# Side-chain changes in a nanobody designed against ribosomal protein uL29

The target was large ribosomal subunit protein uL29 from Nitrososphaerota: MVREVRELREKSVDELRAELDTARIELRNLIIKLSMAGQGENTASIRNLKRRIARISTILKEKELEKK

The starting binder was a nanobody: QVQLQESGGGLVQAGGSLRLSCAVSGSTFNIDFMDWYRQAPGKQRELVASLISSGRTYYADSVKGRFTITRDNAKNTVYLQMNSLKPEDTAVYYCHALKRSGSSYYNYINYWGQGTQVTVSS

Here is the predicted structure of the unmutated complex.
């Protein structure tokens, strides 16, 4: 957690935006598979993606505020 | 609650155009994705176009350049403009929304419309 946040803070805004887009698309795809199949999905993967999206979003907002 | 209702499907000749509409009723707050999916007989439902809340759009390679997803906020309606239609585009088209529950990124709710049939004849 602390190490992941530190590594994310070292990344550029462009790198963070790309990772955010990728993670959001992956999360949407996993959620759809779960809703259609009913089960067989890895709920830990969904939880980890949700957590990662939240961290990237927070750090990206902080970096955008620093540029102002 | 969110409800989605598709319209605009029908029969069209190859090379023709259709515009699908998805009327959105209920609370649209925290909708992260508005999407169009399609499902042909005997195939899995596949993503066609996506409008992310950031304003970015995504299209499946098979429809890129031919289909356009847009939103009219005043009408709470999402559109799929389909041009240069091919027989391979024949499918039931579904509107989909992914909404966050509250402000948390941890709780998502799927909303699906009933689907509208698009048939493209050669």
């Amino acid at each position: 957690m602390v190490r992941e946040v530190r590594e994310l803070r070292e990344k550029s805004v462009d790198e963070l935006r790309a990772e955010l887009d990728t993670a959001r698309i992956e999360l949407r795809n996993l959620i759809i598979k779960l809703s259609m199949a009913g089960q067989g999905e890895n709920t830990a993967s969904i939880r980890n993606l949700k957590r990662r999206i939240a961290r990237i979003s927070t750090i990206l907002k902080e970096k955008e505020l620093e540029k102002k | 609650q969110v409800q989605l209702q598709e319209s605009g499907g029908g029969l069209v000749q190859a090379g023709g155009s259709l515009r699908l509409s998805c009327a959105v009723s209920g609370s649209t707050f925290n909708i992260d994705f508005m999407d169009w999916y399609r499902q042909a007989p005997g195939k899995q439902r596949e993503l066609v176009a996506s409008l992310i809340s950031s304003g970015r759009t995504y299209y499946a390679d098979s429809v890129k350049g031919r289909f356009t997803i847009t939103r009219d906020n005043a009408k709470n309606t999402v559109y799929l403009q389909m041009n240069s239609l091919k027989p391979e585009d024949t499918a039931v088209y579904y509107c989909h929304a992914l909404k966050r529950s509250g402000s948390s990124y941890y709780n998502y709710i799927n909303y699906w419309g009933q689907g509208t049939q698009v048939t493209v004849s050669s």

The site was largely helical and mixed basic residues (R24, R28, K50) with hydrophobic ones (L27, I31, I32, M36, I53). All three binder CDRs and several framework residues contacted it. Binder numbering is sequential and follows no antibody scheme. All structures and shifts in binding were computed, and none was checked by experiment.

## 1. I52→E/Y105→H

In the predictions, I52→E/Y105→H appeared to compromise binding. Binder I52, in CDR2, had grazed target R24, while Y105, in CDR3, had rested on target I53. Both replacements were more polar, but no reliable pose emerged to show whether that mattered.

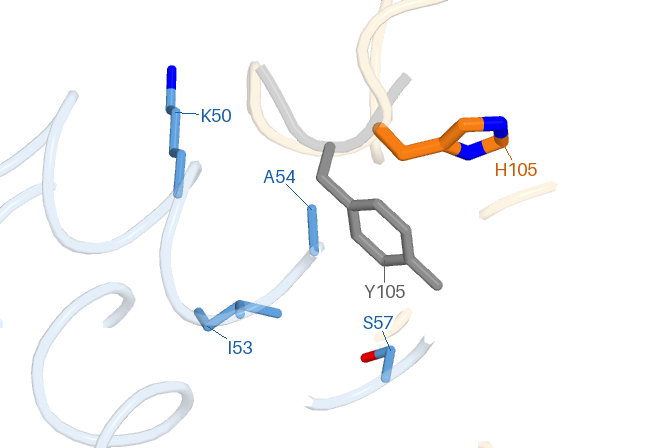
Y105→H overlaid on the earlier pose near target K50 and I53, with the old side chain gray, the new one orange and target residues blue. Only one of the repeated predictions is pictured each time, with dashes for its possible hydrogen bonds; the description keeps to bonds found in a majority of the models.

## 2. F33→Y/I52→F

F33→Y/I52→F likely made the nanobody a looser binder than the running best, according to the modelling. Binder F33, in CDR1, had lain against target R24 and R28. An added hydroxyl there, or a bulky ring at 52, may have crowded the helix, though the new pose was uncertain.

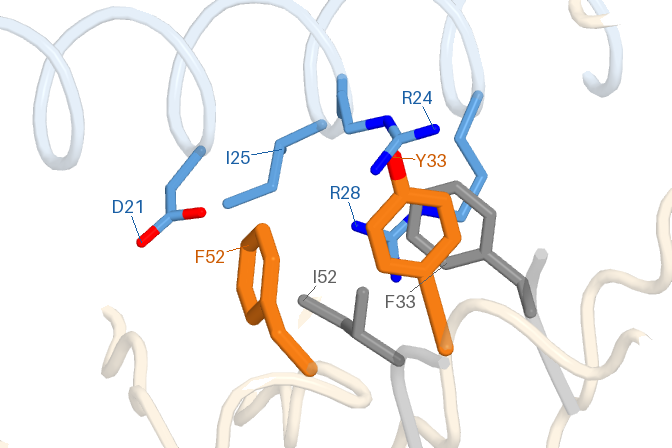
F33→Y/I52→F beside target D21, R24, I25 and R28.

## 3. S50→Q/Y105→W

Carrying S50→Q/Y105→W, the modelled complex appeared less stable than the running best. Binder S50, in CDR2, had hydrogen-bonded to target R28, and the longer glutamine may have overshot that partner. Tryptophan also enlarged the ring that had met target I53. Without a dependable pose, neither explanation could be checked.

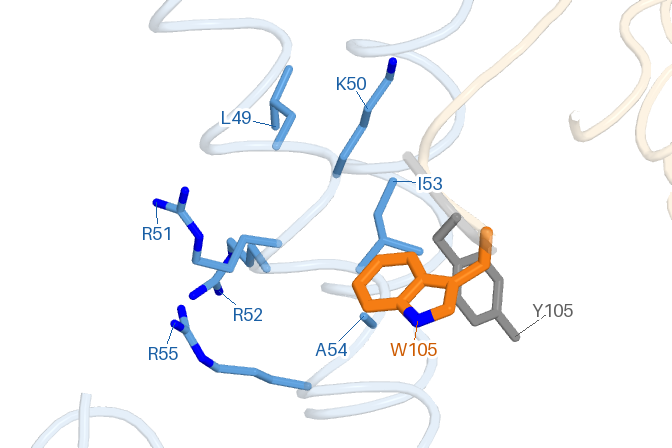
Y105→W overlaid on the earlier pose near target K50, I53 and A54.

## 4. H96→D/L98→V

H96→D/L98→V appeared to weaken predicted binding. These CDR3 residues had packed against target I32 and R28, respectively. The variant could not be placed reliably, but a carboxylate beside isoleucine and a shorter side chain at 98 could each have cost nonpolar contact.

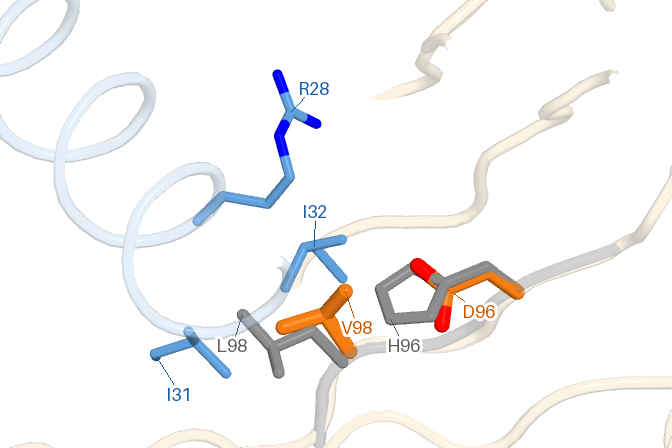
H96→D/L98→V overlaid on the earlier pose near target R28, I31 and I32.

## 5. D32→E/Y105→M

D32→E/Y105→M was predicted to make the nanobody a tighter binder, and this design became the running best. Binder E32, in CDR1, only brushed target R24, as the aspartate had. M105 gave up the tyrosine's contact with target I53 and found no steady partner. These contacts did not explain the gain, and neither change could be credited alone.

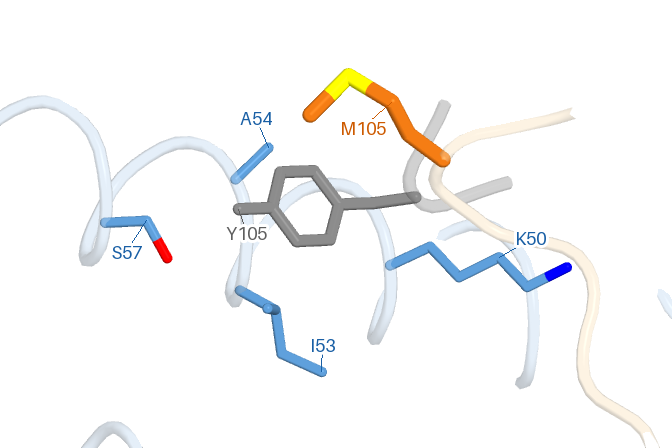
Y105→M near target K50, I53, A54 and S57.

## 6. I52→T/N110→Y

With I52→T/N110→Y, the computed complex appeared less stable than the running best. In that reference, binder I52 now lay against target D21 and I25, and N110, in CDR3, skimmed target I31, I32 and S35. Threonine offered less nonpolar surface and tyrosine needed more room, either a possible cause in the absence of a trustworthy pose.

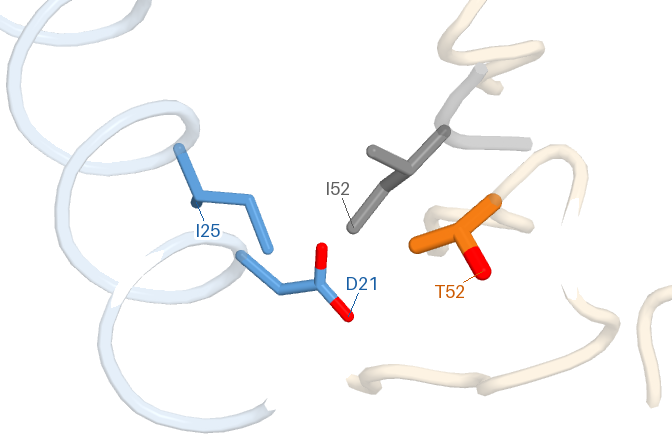
I52→T beside target D21 and I25.

## 7. F33→E

In the calculations, F33→E appeared to compromise binding severely. The binder's ring had covered target R24, I25 and R28. Glutamate might seem suited to two arginines, yet it yielded no convincing pose. This single change suggested that broad packing against the arginines and isoleucine mattered more here than an opposite charge.

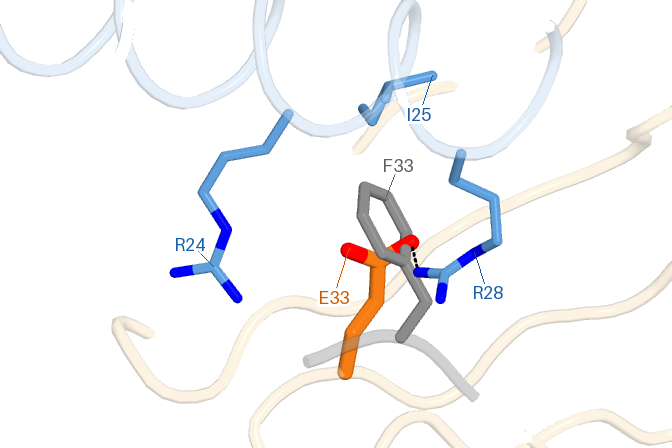
F33→E among target R24, I25 and R28.

## 8. F33→Y/N110→Q

F33→Y/N110→Q likely made a far looser binder than the running best, as modelled. Tyrosine kept the ring that had met target R24, I25 and R28 but added a hydroxyl, while glutamine lengthened a marginal contact near target I31, I32 and S35. The pose was unresolved. Both designs containing Y33 had now lost ground, although each carried a second change.

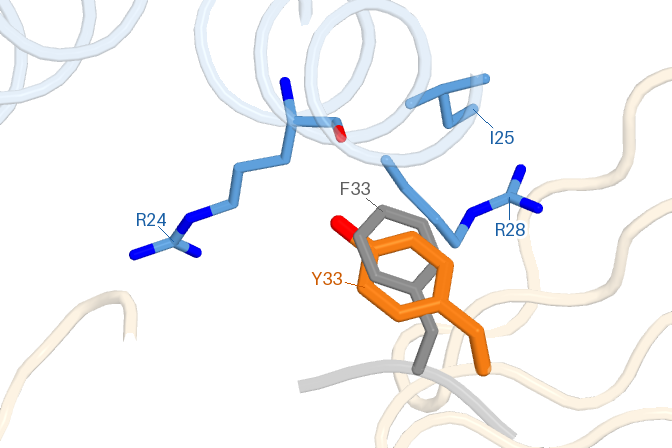
F33→Y against target R24, I25 and R28.

## 9. E32→K

Carrying E32→K, the predicted complex appeared much less stable than the running best. Binder E32 had made only glancing contact with target R24, but charges act over a distance. Lysine plausibly turned attraction to this basic patch into repulsion, an inference made without a reliable pose.

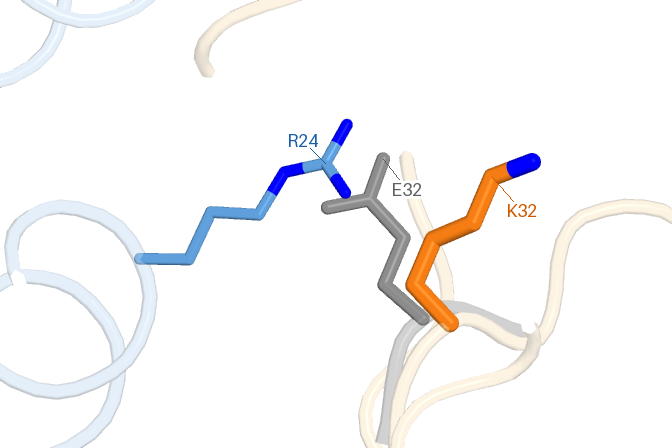
E32→K overlaid on the earlier pose near target R24.

## 10. E32→P/L98→I

E32→P/L98→I appeared to reduce computed binding sharply. Proline removed the binder's negative charge near target R24 and restricted the CDR1 backbone. Isoleucine moved the branch point of a side chain that had fitted against target R28 and I31. Either could have disturbed the interface, whose new geometry remained uncertain.

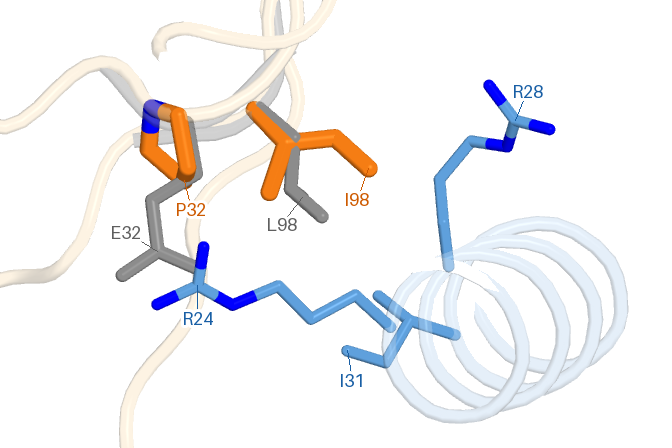
E32→P/L98→I overlaid on the earlier pose near target R24, R28 and I31.

## 11. F33→S/I52→M

F33→S/I52→M was expected to leave the nanobody a much looser binder than the running best. Serine removed the ring spanning target R24, I25 and R28, and methionine put a flexible chain where isoleucine had met target D21 and I25. No clear pose resulted. Losing the ring could have sufficed, given F33→E, so methionine's effect remained unknown.

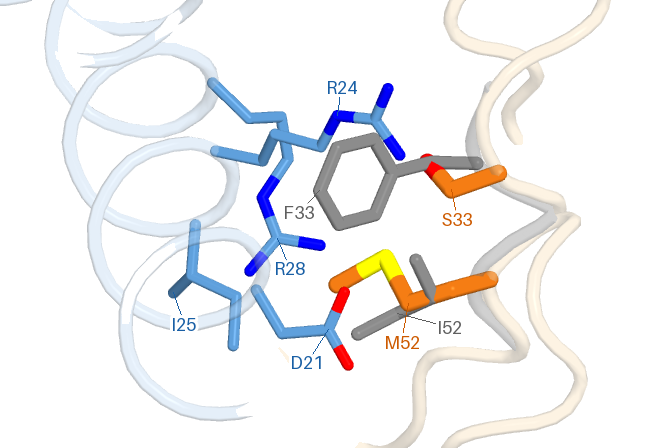
F33→S/I52→M overlaid on the earlier pose near target D21, R24, I25 and R28.

## 12. S54→G/Y108→H

With S54→G/Y108→H, the modelled complex appeared far more stable, and both changes entered the running best. In CDR2, glycine gave up the serine's hydrogen bond to target D21 and made no lasting contact. In CDR3, Y108 had packed against target L27, I31 and K50. H108 kept I31 and engaged target loop residue E41 through packing and hydrogen bonds, one involving backbone. Framework R45 also lost its contact with target M36.

Histidine, a compact hydrogen-bond donor, suits a glutamate partner, so the new bonds may have outweighed the losses. Glycine could also have relaxed CDR2, however, and the two changes were never separated.

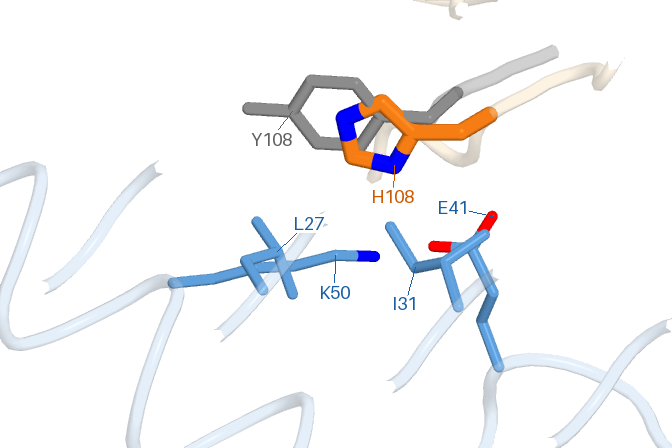
Y108→H among target L27, I31, E41 and K50.

## 13. I52→L

In the predictions, I52→L appeared to boost binding, and it was carried forward. Binder I52 had by then been packing on target I25, whereas leucine lay against D21. Binder E32 also gained a backbone hydrogen bond to target R24. The two side chains are isomers, so the benefit probably came from shape, which may have let CDR1 settle against the helix.

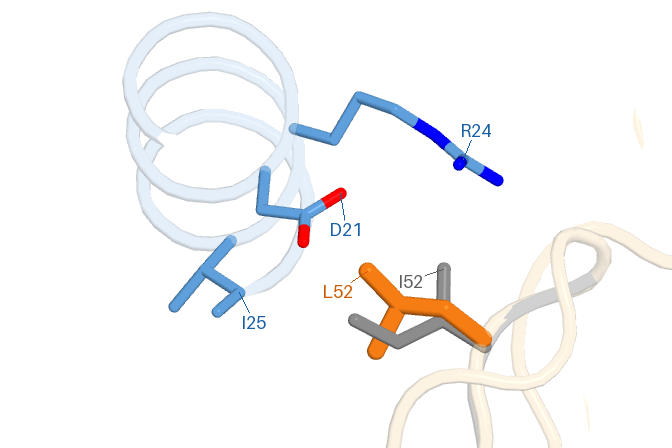
I52→L beside target D21, R24 and I25.

## 14. L52→R/N110→W

L52→R/N110→W likely made a far looser binder than the running best, by computation. Arginine could in principle have paired with target D21, which leucine had contacted, but it also brought positive charge near target R24. Tryptophan added bulk where asparagine had grazed target I31, I32 and S35. No credible pose distinguished these possibilities.

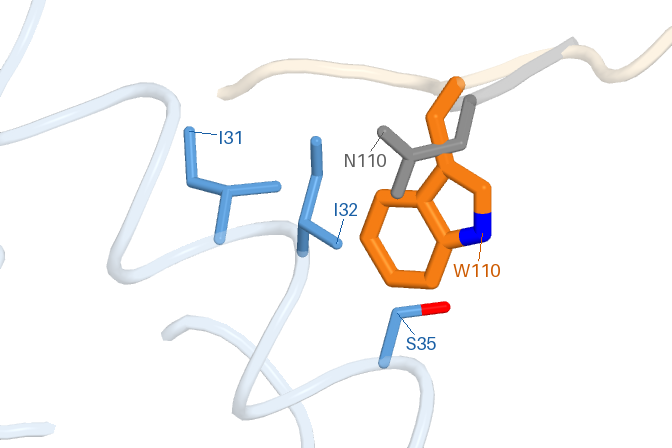
N110→W overlaid on the earlier pose near target I31, I32 and S35.

## 15. S50→A

Carrying S50→A, the computed complex appeared much less stable than the running best. The change removed only the binder hydroxyl that had hydrogen-bonded to target R28. Although the variant had no well-defined pose, so large an effect from so small a change suggested that this bond anchored the interface.

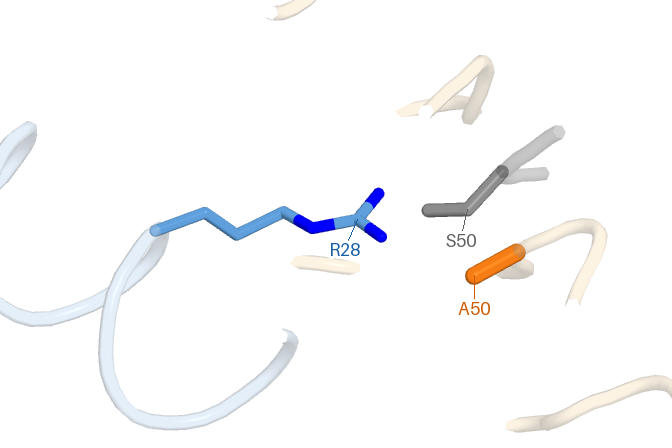
S50→A next to target R28.

## 16. D35→N/S50→E

D35→N/S50→E appeared to compromise predicted binding heavily. Binder D35, in CDR1, had formed a salt bridge with target R28, alongside the hydrogen bond from S50. The pair of changes preserved net charge but moved the carboxylate onto a longer side chain at another position. The pose was again uncertain, but R28 seemed to need precisely placed partners.

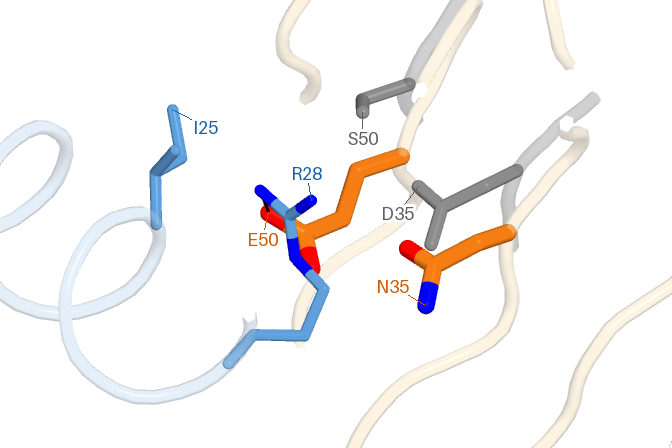
D35→N/S50→E beside target I25 and R28.

## What the predictions favor at this site

The best design overall was design 13, which carried D32→E/I52→L/S54→G/Y105→M/Y108→H and was predicted to bind far better than the start, with a confidently modelled interface.

Its sequence was: QVQLQESGGGLVQAGGSLRLSCAVSGSTFNIEFMDWYRQAPGKQRELVASLLSGGRTYYADSVKGRFTITRDNAKNTVYLQMNSLKPEDTAVYYCHALKRSGSSMYNHINYWGQGTQVTVSS

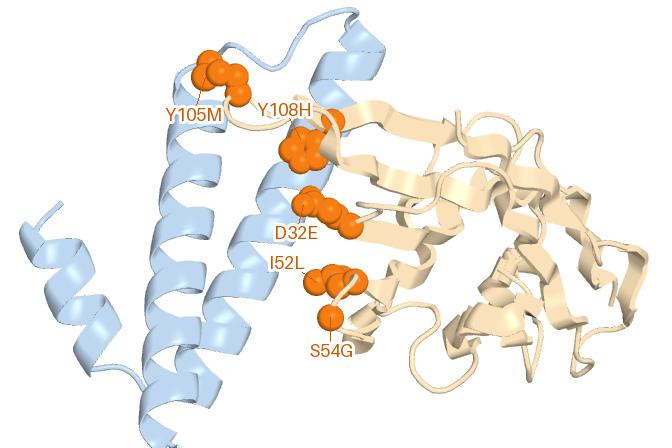
The whole final complex, with the target pale blue, the binder pale orange and side chains that differ from the start as orange spheres.

The predictions favored a close fit around target R28, with a carboxylate at binder 35, a small hydroxyl at 50, phenylalanine at 33 and leucine at 98. Single changes supported F33 and S50, whereas D35 and L98 were altered only in pairs. Near target R24, they favored an acidic residue at binder 32, with S53 supplying a hydrogen bond. Target D21 was met by leucine at binder 52, a salt bridge from R56 and a hydrogen bond from Y58, the last two never varied.

Further along the site, binder Y37, H96 and W112 covered target I32, and Y106 made a backbone hydrogen bond to target K50. The favored design bridged target I31 and E41 with histidine at binder 108, and needed no steady contact from 54 or 105.

The predictions argued most clearly against positive charge at binder 32, losing the ring at 33 and removing the hydroxyl at 50. On the weaker evidence of paired changes, they also disfavored tyrosine at 33, longer side chains at 50, polar or aromatic residues at 52, β-branching at 98 and added bulk at 110.